Interviewer: The target is a cytidyltransferase-like domain-containing protein: MKLMKKKANESVIGYAYVCADLLHAGHLDHLEFCKKFCDKLIVGVLTDNAVMEKKPRPIFGFEERLRLVQALKCVDIAVPQETYSPLNNAPVMADILFESADHGEGALEEAKRVMRDIGKKVIVDIFRPRHNRRPSSTAIKTKIKKEWQK

The starting minibinder is: MTEKERELYEAVEAAAEELEGIAETSGNKQARDLLDILKDKGEGLVESGSVAAAVFLKRAARTAFAPYPSLKEPLERLQEKLARVVEVAAR

This is the structural model for those sequences.
Amino acid sequence: MKLMKKKANESVIGYAYVCADLLHAGHLDHLEFCKKFCDKLIVGVLTDNAVMEKKPRPIFGFEERLRLVQALKCVDIAVPQETYSPLNNAPVMADILFESADHGEGALEEAKRVMRDIGKKVIVDIFRPRHNRRPSSTAIKTKIKKEWQK
Amino acid sequence: MTEKERELYEAVEAAAEELEGIAETSGNKQARDLLDILKDKGEGLVESGSVAAAVFLKRAARTAFAPYPSLKEPLERLQEKLARVVEVAAR
């Protein structure tokens, strides 16, 4: 096979990232949104250490979270993300970095700058949960605590 | 094309051939997806000499295929080819 002969209609490669602790429909909604904008979606699954830069240790270990994400139809390949920031991975192989609107403004601005400096795009998923109809891992944990304390 | 680029092109082609073999013999979807990504981005990797891209590919392949015992030997061959890509890129 000749690698150098592929010249026309290059695929658009997207990069999204998740912790995916307590995988739920909100994770799926986000990743399905991302897949609409690319031909191949790479998903960085945060390692335990990457999550712990900002959050408590995940309930599910990295290998389990990776396996679950890789099983999603919208995910073409799941890879480890060893830092909380996607910026060691996304600029390397992707044309589009997908961010979520609920990420910190400073991190979002840095991601936009880094990607723009190398001529690549950031797309922000601005979809908002409606009236708690979409779960989040934090909301699920909070609801469990309330139910068990009744 | 520089001598480094020629060596890098050859190293990338060797890795792609090994990955294609994994995809064809195993039917592994991740192998086909990673091969497609490499086909799309391989020319850019050769032209840029990006060590980061080579390392990314090496790690992605190990994560994707390590869970499959039947792929142990092909994975190690692929890892050797990707290590060569990293080595040439780093010159």

All structures and binding outcomes here are computed rather than measured.

What happens with arginine in place of the binder's Glu43 and leucine in place of Ala64?

Designer: Glu43 rests against target Met4, while Ala64 has no steady partner. The design underperforms in silico and has no reliable pose to reveal which swap is responsible. The starting sequence remains the template.

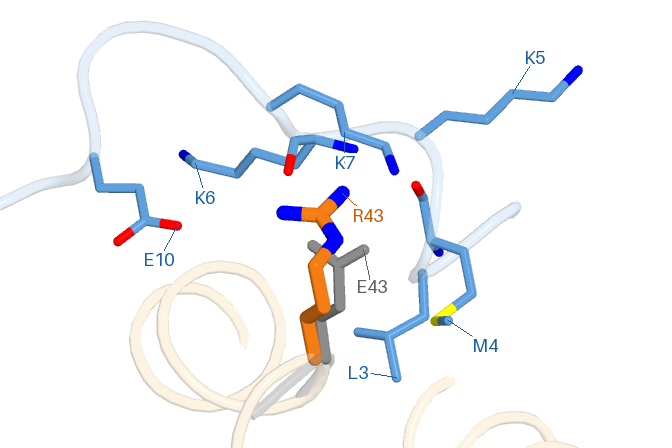
Arginine (orange) in place of Glu43 (gray), overlaid on the template's pose, with target Leu3 through Lys7 and Glu10 in blue. Throughout, dashed lines are the polar contacts of just the one model drawn; the text counts only contacts that most of the models share.

Interviewer: What about methionine in place of Ala52?

Designer: Ala52, on binder helix 3, touches target Val92. Predicted binding is worse, so alanine stays. Methionine's placement is uncertain, but it may be too long for this spot.

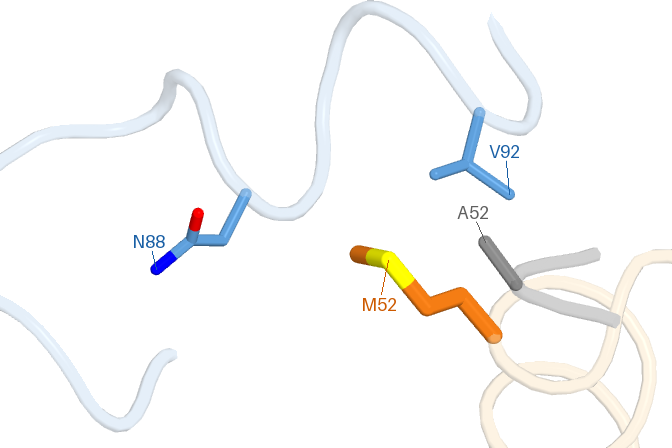
Methionine in place of Ala52, with target Asn88 and Val92.

Interviewer: And serine in place of Thr63?

Designer: Thr63, also on helix 3, lies against target Leu66 and Pro80. This design outperforms the template in silico and replaces it. Serine keeps the Pro80 contact and hydrogen-bonds to the backbone of target Ala78, while binder Asp33 gains contact with target Ile77. Shedding threonine's methyl group probably lets the hydroxyl approach the backbone.

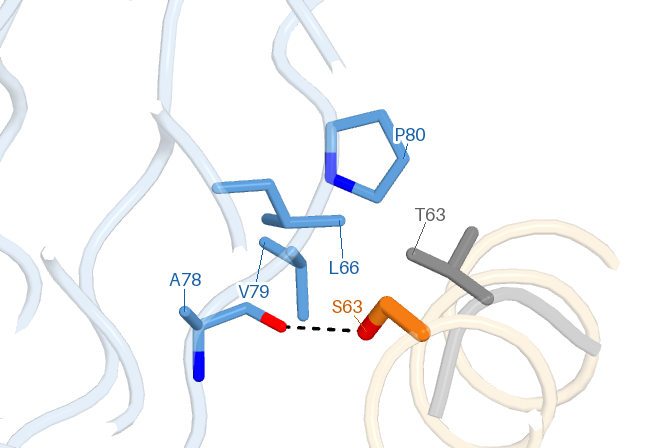
Serine in place of Thr63, with target Leu66, Ala78, Val79 and Pro80.

Interviewer: How about leucine in place of Glu43 and valine in place of Ala60?

Designer: Glu43 meets target Met4, and Ala60 grazes target Val79. The pair is predicted to bind worse and is dropped. Valine might crowd the interface, but without a dependable pose, neither swap can be singled out.

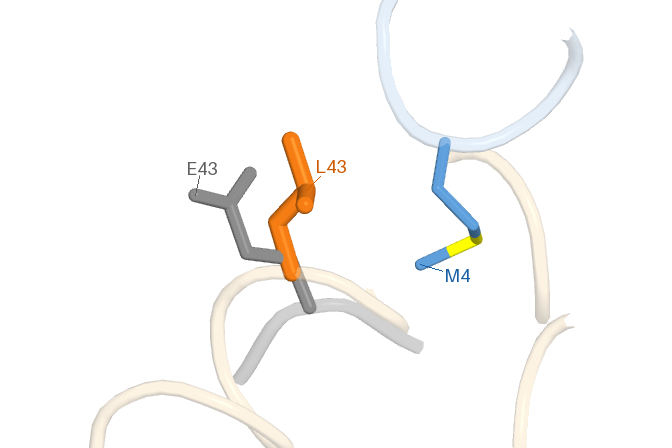
Leucine in place of Glu43, with target Met4.

Interviewer: Tryptophan in place of Leu57, with tyrosine in place of Ser63?

Designer: Leu57 contacts target Met93, and Ser63 bonds to target Ala78. The design underperforms in silico, leaving the template unchanged. Its pose is unresolved, though either ring could be too bulky, and tyrosine is unlikely to reproduce serine's bond.

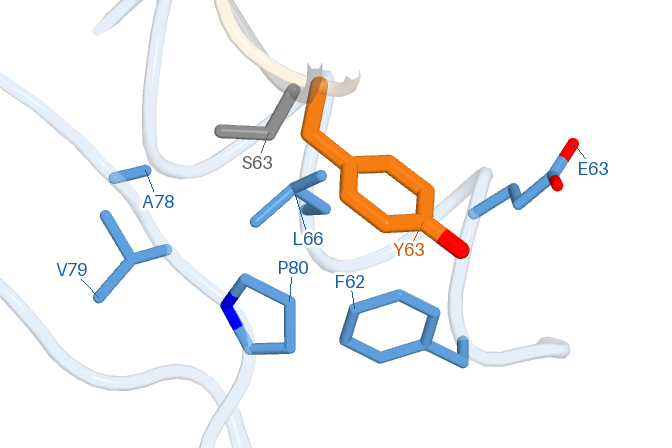
Tyrosine in place of Ser63, with target Phe62, Leu66, Ala78 and Pro80.

Interviewer: What do tyrosine in place of Glu17 and leucine in place of Phe56 do?

Designer: Glu17, on helix 1, has no lasting target contact. Phe56, on helix 3, nestles among target Tyr15, Ile42, Val79, Asn89 and Met93. Predicted binding is far worse, so both swaps are discarded. No trustworthy pose emerges. Leucine may underfill that largely hydrophobic patch, although Tyr17 could contribute.

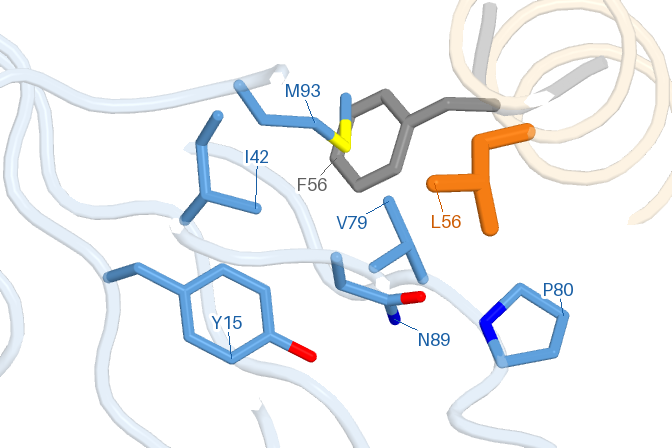
Leucine in place of Phe56, with target Tyr15, Ile42, Val79, Asn89 and Met93.

Interviewer: And aspartate in place of Glu20, with tyrosine in place of Phe56?

Designer: Glu20 only brushes target Met1, while Phe56 occupies that same patch. This design also underperforms heavily in silico and is set aside. Its placement is uncertain. Burying tyrosine's hydroxyl may be costly, but that swap is not isolated.

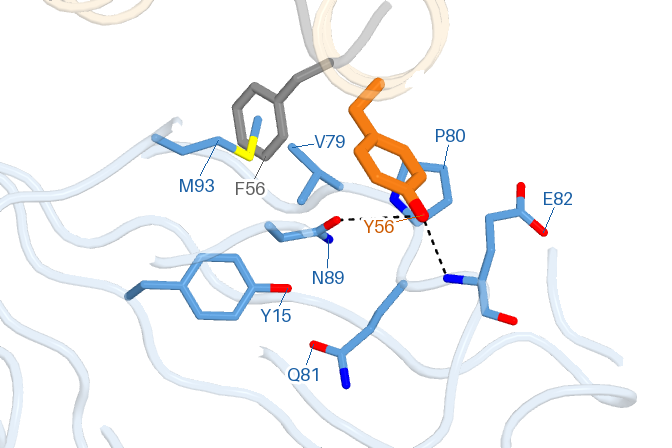
Tyrosine in place of Phe56, with target Tyr15, Val79, Asn89 and Met93.

Interviewer: What about aspartate in place of Glu5 and leucine in place of Lys39?

Designer: Glu5 has no regular partner, and Lys39, on helix 2, touches target Met1. Predicted binding is about the same, so the template stands. Leucine also touches Met1, suggesting that this contact needs no charge, and Asp5 stays unengaged.

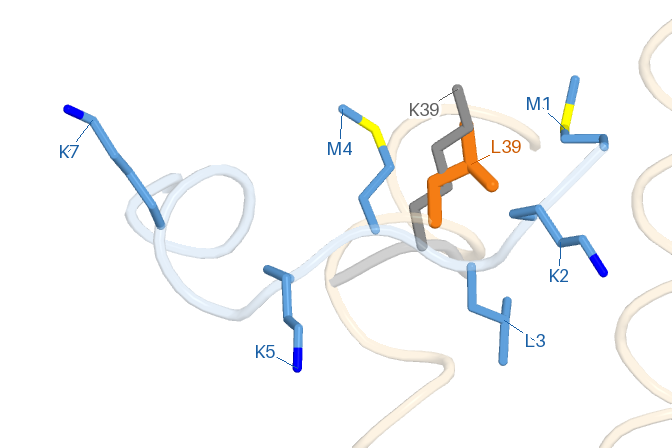
Leucine in place of Lys39, with target Met1 through Lys5 and Lys7.

Interviewer: Glutamine in place of Asp40, with arginine in place of Lys41?

Designer: On helix 2, Asp40 hydrogen-bonds to target Ser11. Lys41 lies against target Ile13 and Met93 and forms a salt bridge with Asp95. The design is predicted to bind far better and becomes the template.

Gln40 rests on target Glu10 and Ser11, bonding to the latter's backbone. Arg41 keeps the salt bridge and adds a bond to the backbone of target Met93, despite the like charge of target Lys120 nearby. Binder Phe56 also gains contact with target Val92. Arginine's extra hydrogen-bond donors and the removal of a negative charge near Glu10 may both help.

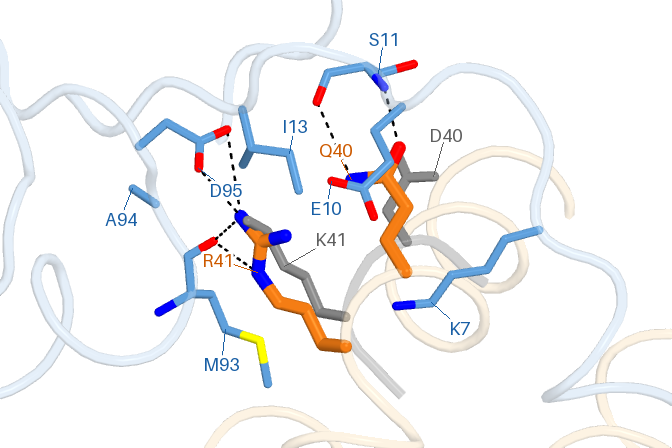
Arginine in place of Lys41 and glutamine in place of Asp40, with target Glu10, Ser11, Met93 and Asp95.

Interviewer: How do asparagine in place of Lys29 and lysine in place of Ser63 fare?

Designer: Lys29 pairs with target Asp76, while Ser63 engages target Ala78 and Pro80. The design underperforms by a wide margin in silico, and neither swap is kept. With no reliable pose, a lost salt bridge and crowding at position 63 are only plausible explanations.

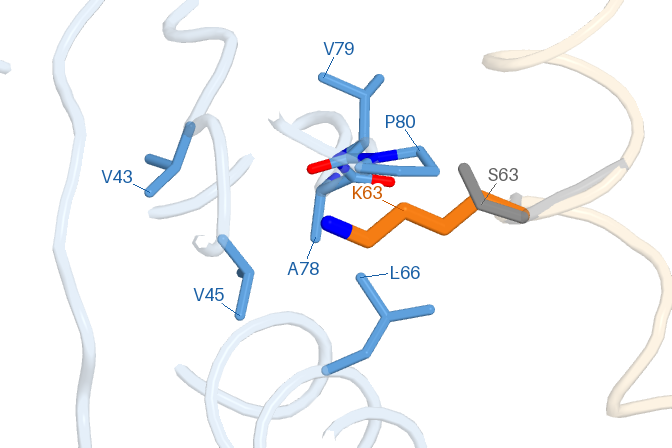
Lysine in place of Ser63, overlaid on the template's pose, with target Leu66, Ala78 and Pro80.

Interviewer: And tyrosine in place of Leu35, with lysine in place of Arg59?

Designer: Leu35 makes no consistent target contact, and Arg59, on helix 3, forms a salt bridge with target Glu82. Predicted binding is better, so both swaps enter the template. Lys59 retains the bridge and hydrogen-bonds to target Asn89 and the Pro80 backbone. Its compact tip may fit among these partners better, though Tyr35, still unengaged, could help indirectly.

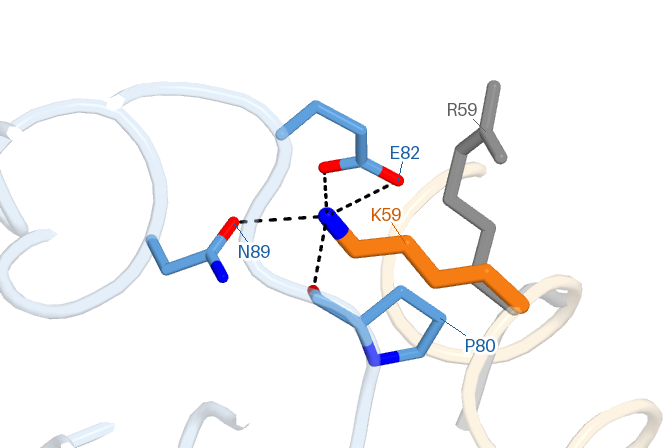
Lysine in place of Arg59, with target Pro80, Glu82 and Asn89.

Interviewer: What about proline in place of Asp33 and lysine in place of Leu34?

Designer: Both original residues touch target Ile77, and Asp33 pairs with target Lys40 while sitting near the like-charged Asp76. The design is predicted to bind far worse and is dropped. Pro33 hardly reaches the target, although Lys34 still meets Ile77. Helix 2's contacts shift, and binder Lys29 loses its salt bridge too. Proline may distort the helix, and lysine probably suits a hydrophobic partner poorly.

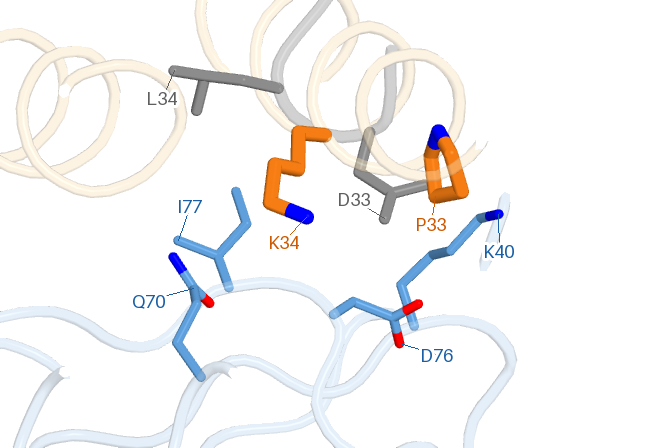
Proline in place of Asp33 and lysine in place of Leu34, with target Lys40, Gln70, Asp76 and Ile77.

Interviewer: Serine in place of Gln40, with glycine in place of Glu47?

Designer: Gln40 engages target Glu10 and Ser11, whereas Glu47 lacks a steady partner. The pair underperforms in silico, so the template holds. Ser40 merely skims target Glu10 and Ile13, losing the backbone bond. It may be too short, while Gly47, also without a partner, may loosen the helix.

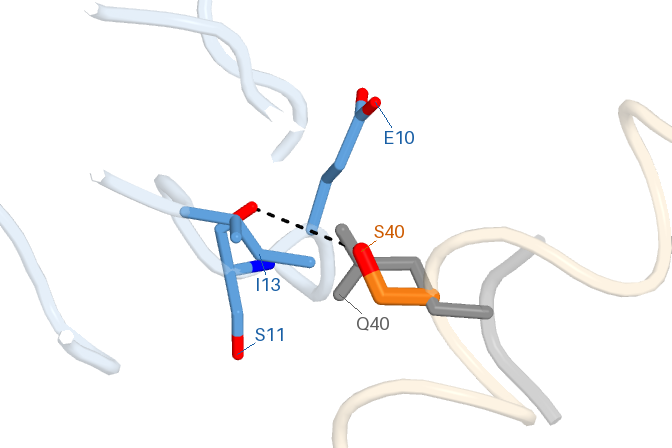
Serine in place of Gln40, with target Glu10, Ser11 and Ile13.

Interviewer: What happens with valine in place of the binder's Met1 and arginine in place of Glu17?

Designer: Neither Met1, at the chain's tip, nor Glu17 contacts the target consistently. The design outperforms the template in silico, and both swaps carry forward. The new residues are equally unengaged, so the contacts do not explain the gain.

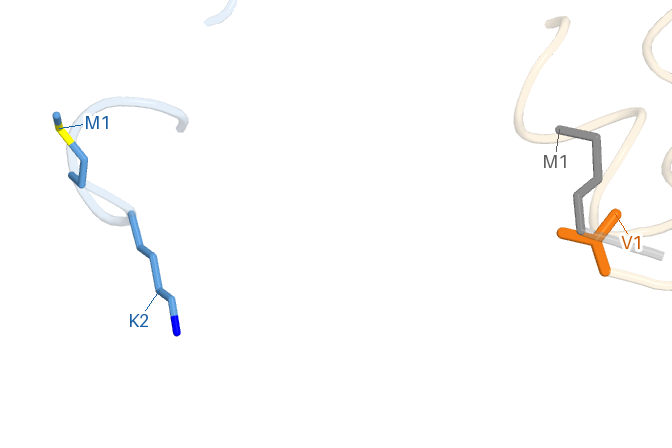
Valine in place of binder Met1, with target Met1 and Lys2.

Interviewer: And valine in place of Ala52, with methionine in place of Lys59?

Designer: Ala52 now just grazes target Val92, and Lys59 bonds with target Pro80, Glu82 and Asn89. Predicted binding is far worse, so neither swap stays. Val52 settles against Val92, which binder Phe56 no longer touches. Met59 only leans on Pro80, and losing lysine's polar bonds is a likely cost, though valine may share responsibility.

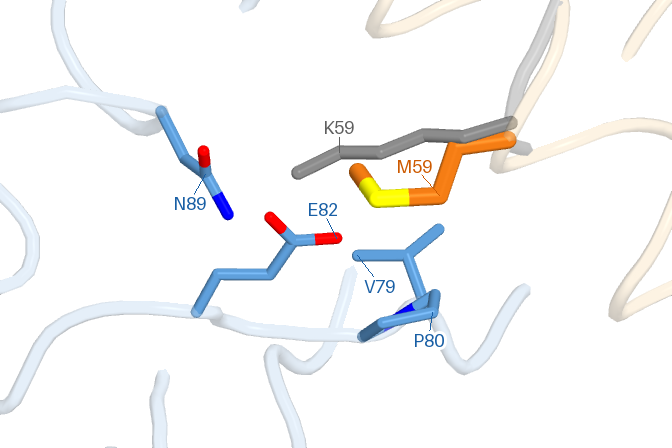
Methionine in place of Lys59, with target Val79, Pro80, Glu82 and Asn89.

Interviewer: How about glutamate in place of Gln40 and methionine in place of Ala64?

Designer: Gln40 meets target Glu10 and Ser11, and Ala64 now touches target Ile77. This design underperforms sharply in silico and is not kept. Glu40 still bonds to Ser11, whose backbone binder Arg41 now reaches too, and Met64 still touches Ile77. However, binder Asp36 and Phe56 lose their packing against target Lys40 and Val92, respectively. Repulsion from Glu10 or methionine's bulk could be responsible.

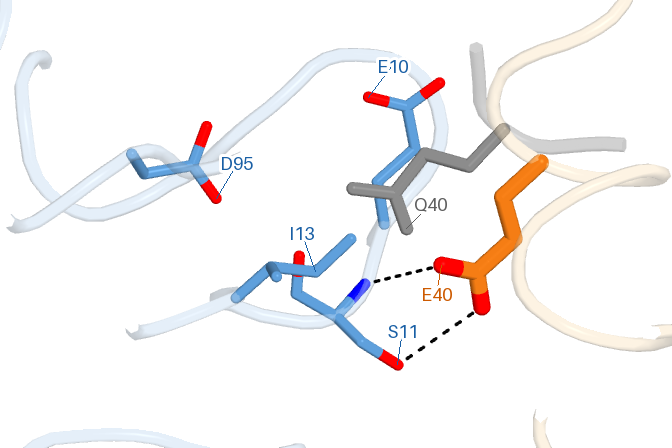
Glutamate in place of Gln40, with target Glu10, Ser11, Ile13 and Asp95.

Interviewer: Which design is best overall?

Designer: The template carrying Val1, Arg17, Tyr35, Gln40, Arg41, Lys59 and Ser63. It is predicted to bind far better than the start, with a confidently modelled interface. Its sequence is: VTEKERELYEAVEAAARELEGIAETSGNKQARDLYDILKQRGEGLVESGSVAAAVFLKKAARSAFAPYPSLKEPLERLQEKLARVVEVAAR

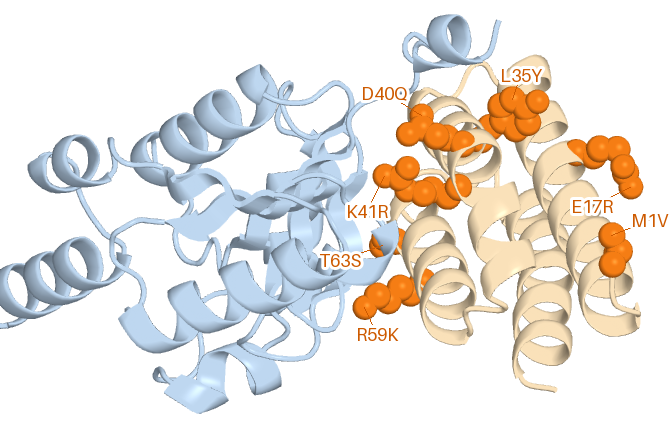
The final complex, with the target pale blue, the binder pale orange and side chains that differ from the start as orange spheres.

Interviewer: What does this target want from a binder?

Designer: The predictions favor a hydrophobic center formed by helices 2 and 3. Binder Phe56 covers target Ile42, Val79, Val92 and Met93, supported by binder Leu34, Ile37 and Leu57. Around it, they favor complementary charges: binder Lys29 against target Asp76, Asp33 and Asp36 against target Lys40, Arg41 against target Asp95, and Lys59 against target Glu82. They also favor side chains that hydrogen-bond to the target's backbone, as neutral Gln40, Arg41, Lys59 and small Ser63 do.

Because most swaps come in pairs, the cautions are tentative. The predictions lean against extra bulk at binder positions 52, 60, 63 and 64, replacing Phe56 or Glu43, a short or acidic residue at 40, a nonpolar one at 59, and adding proline or glycine to helix 2.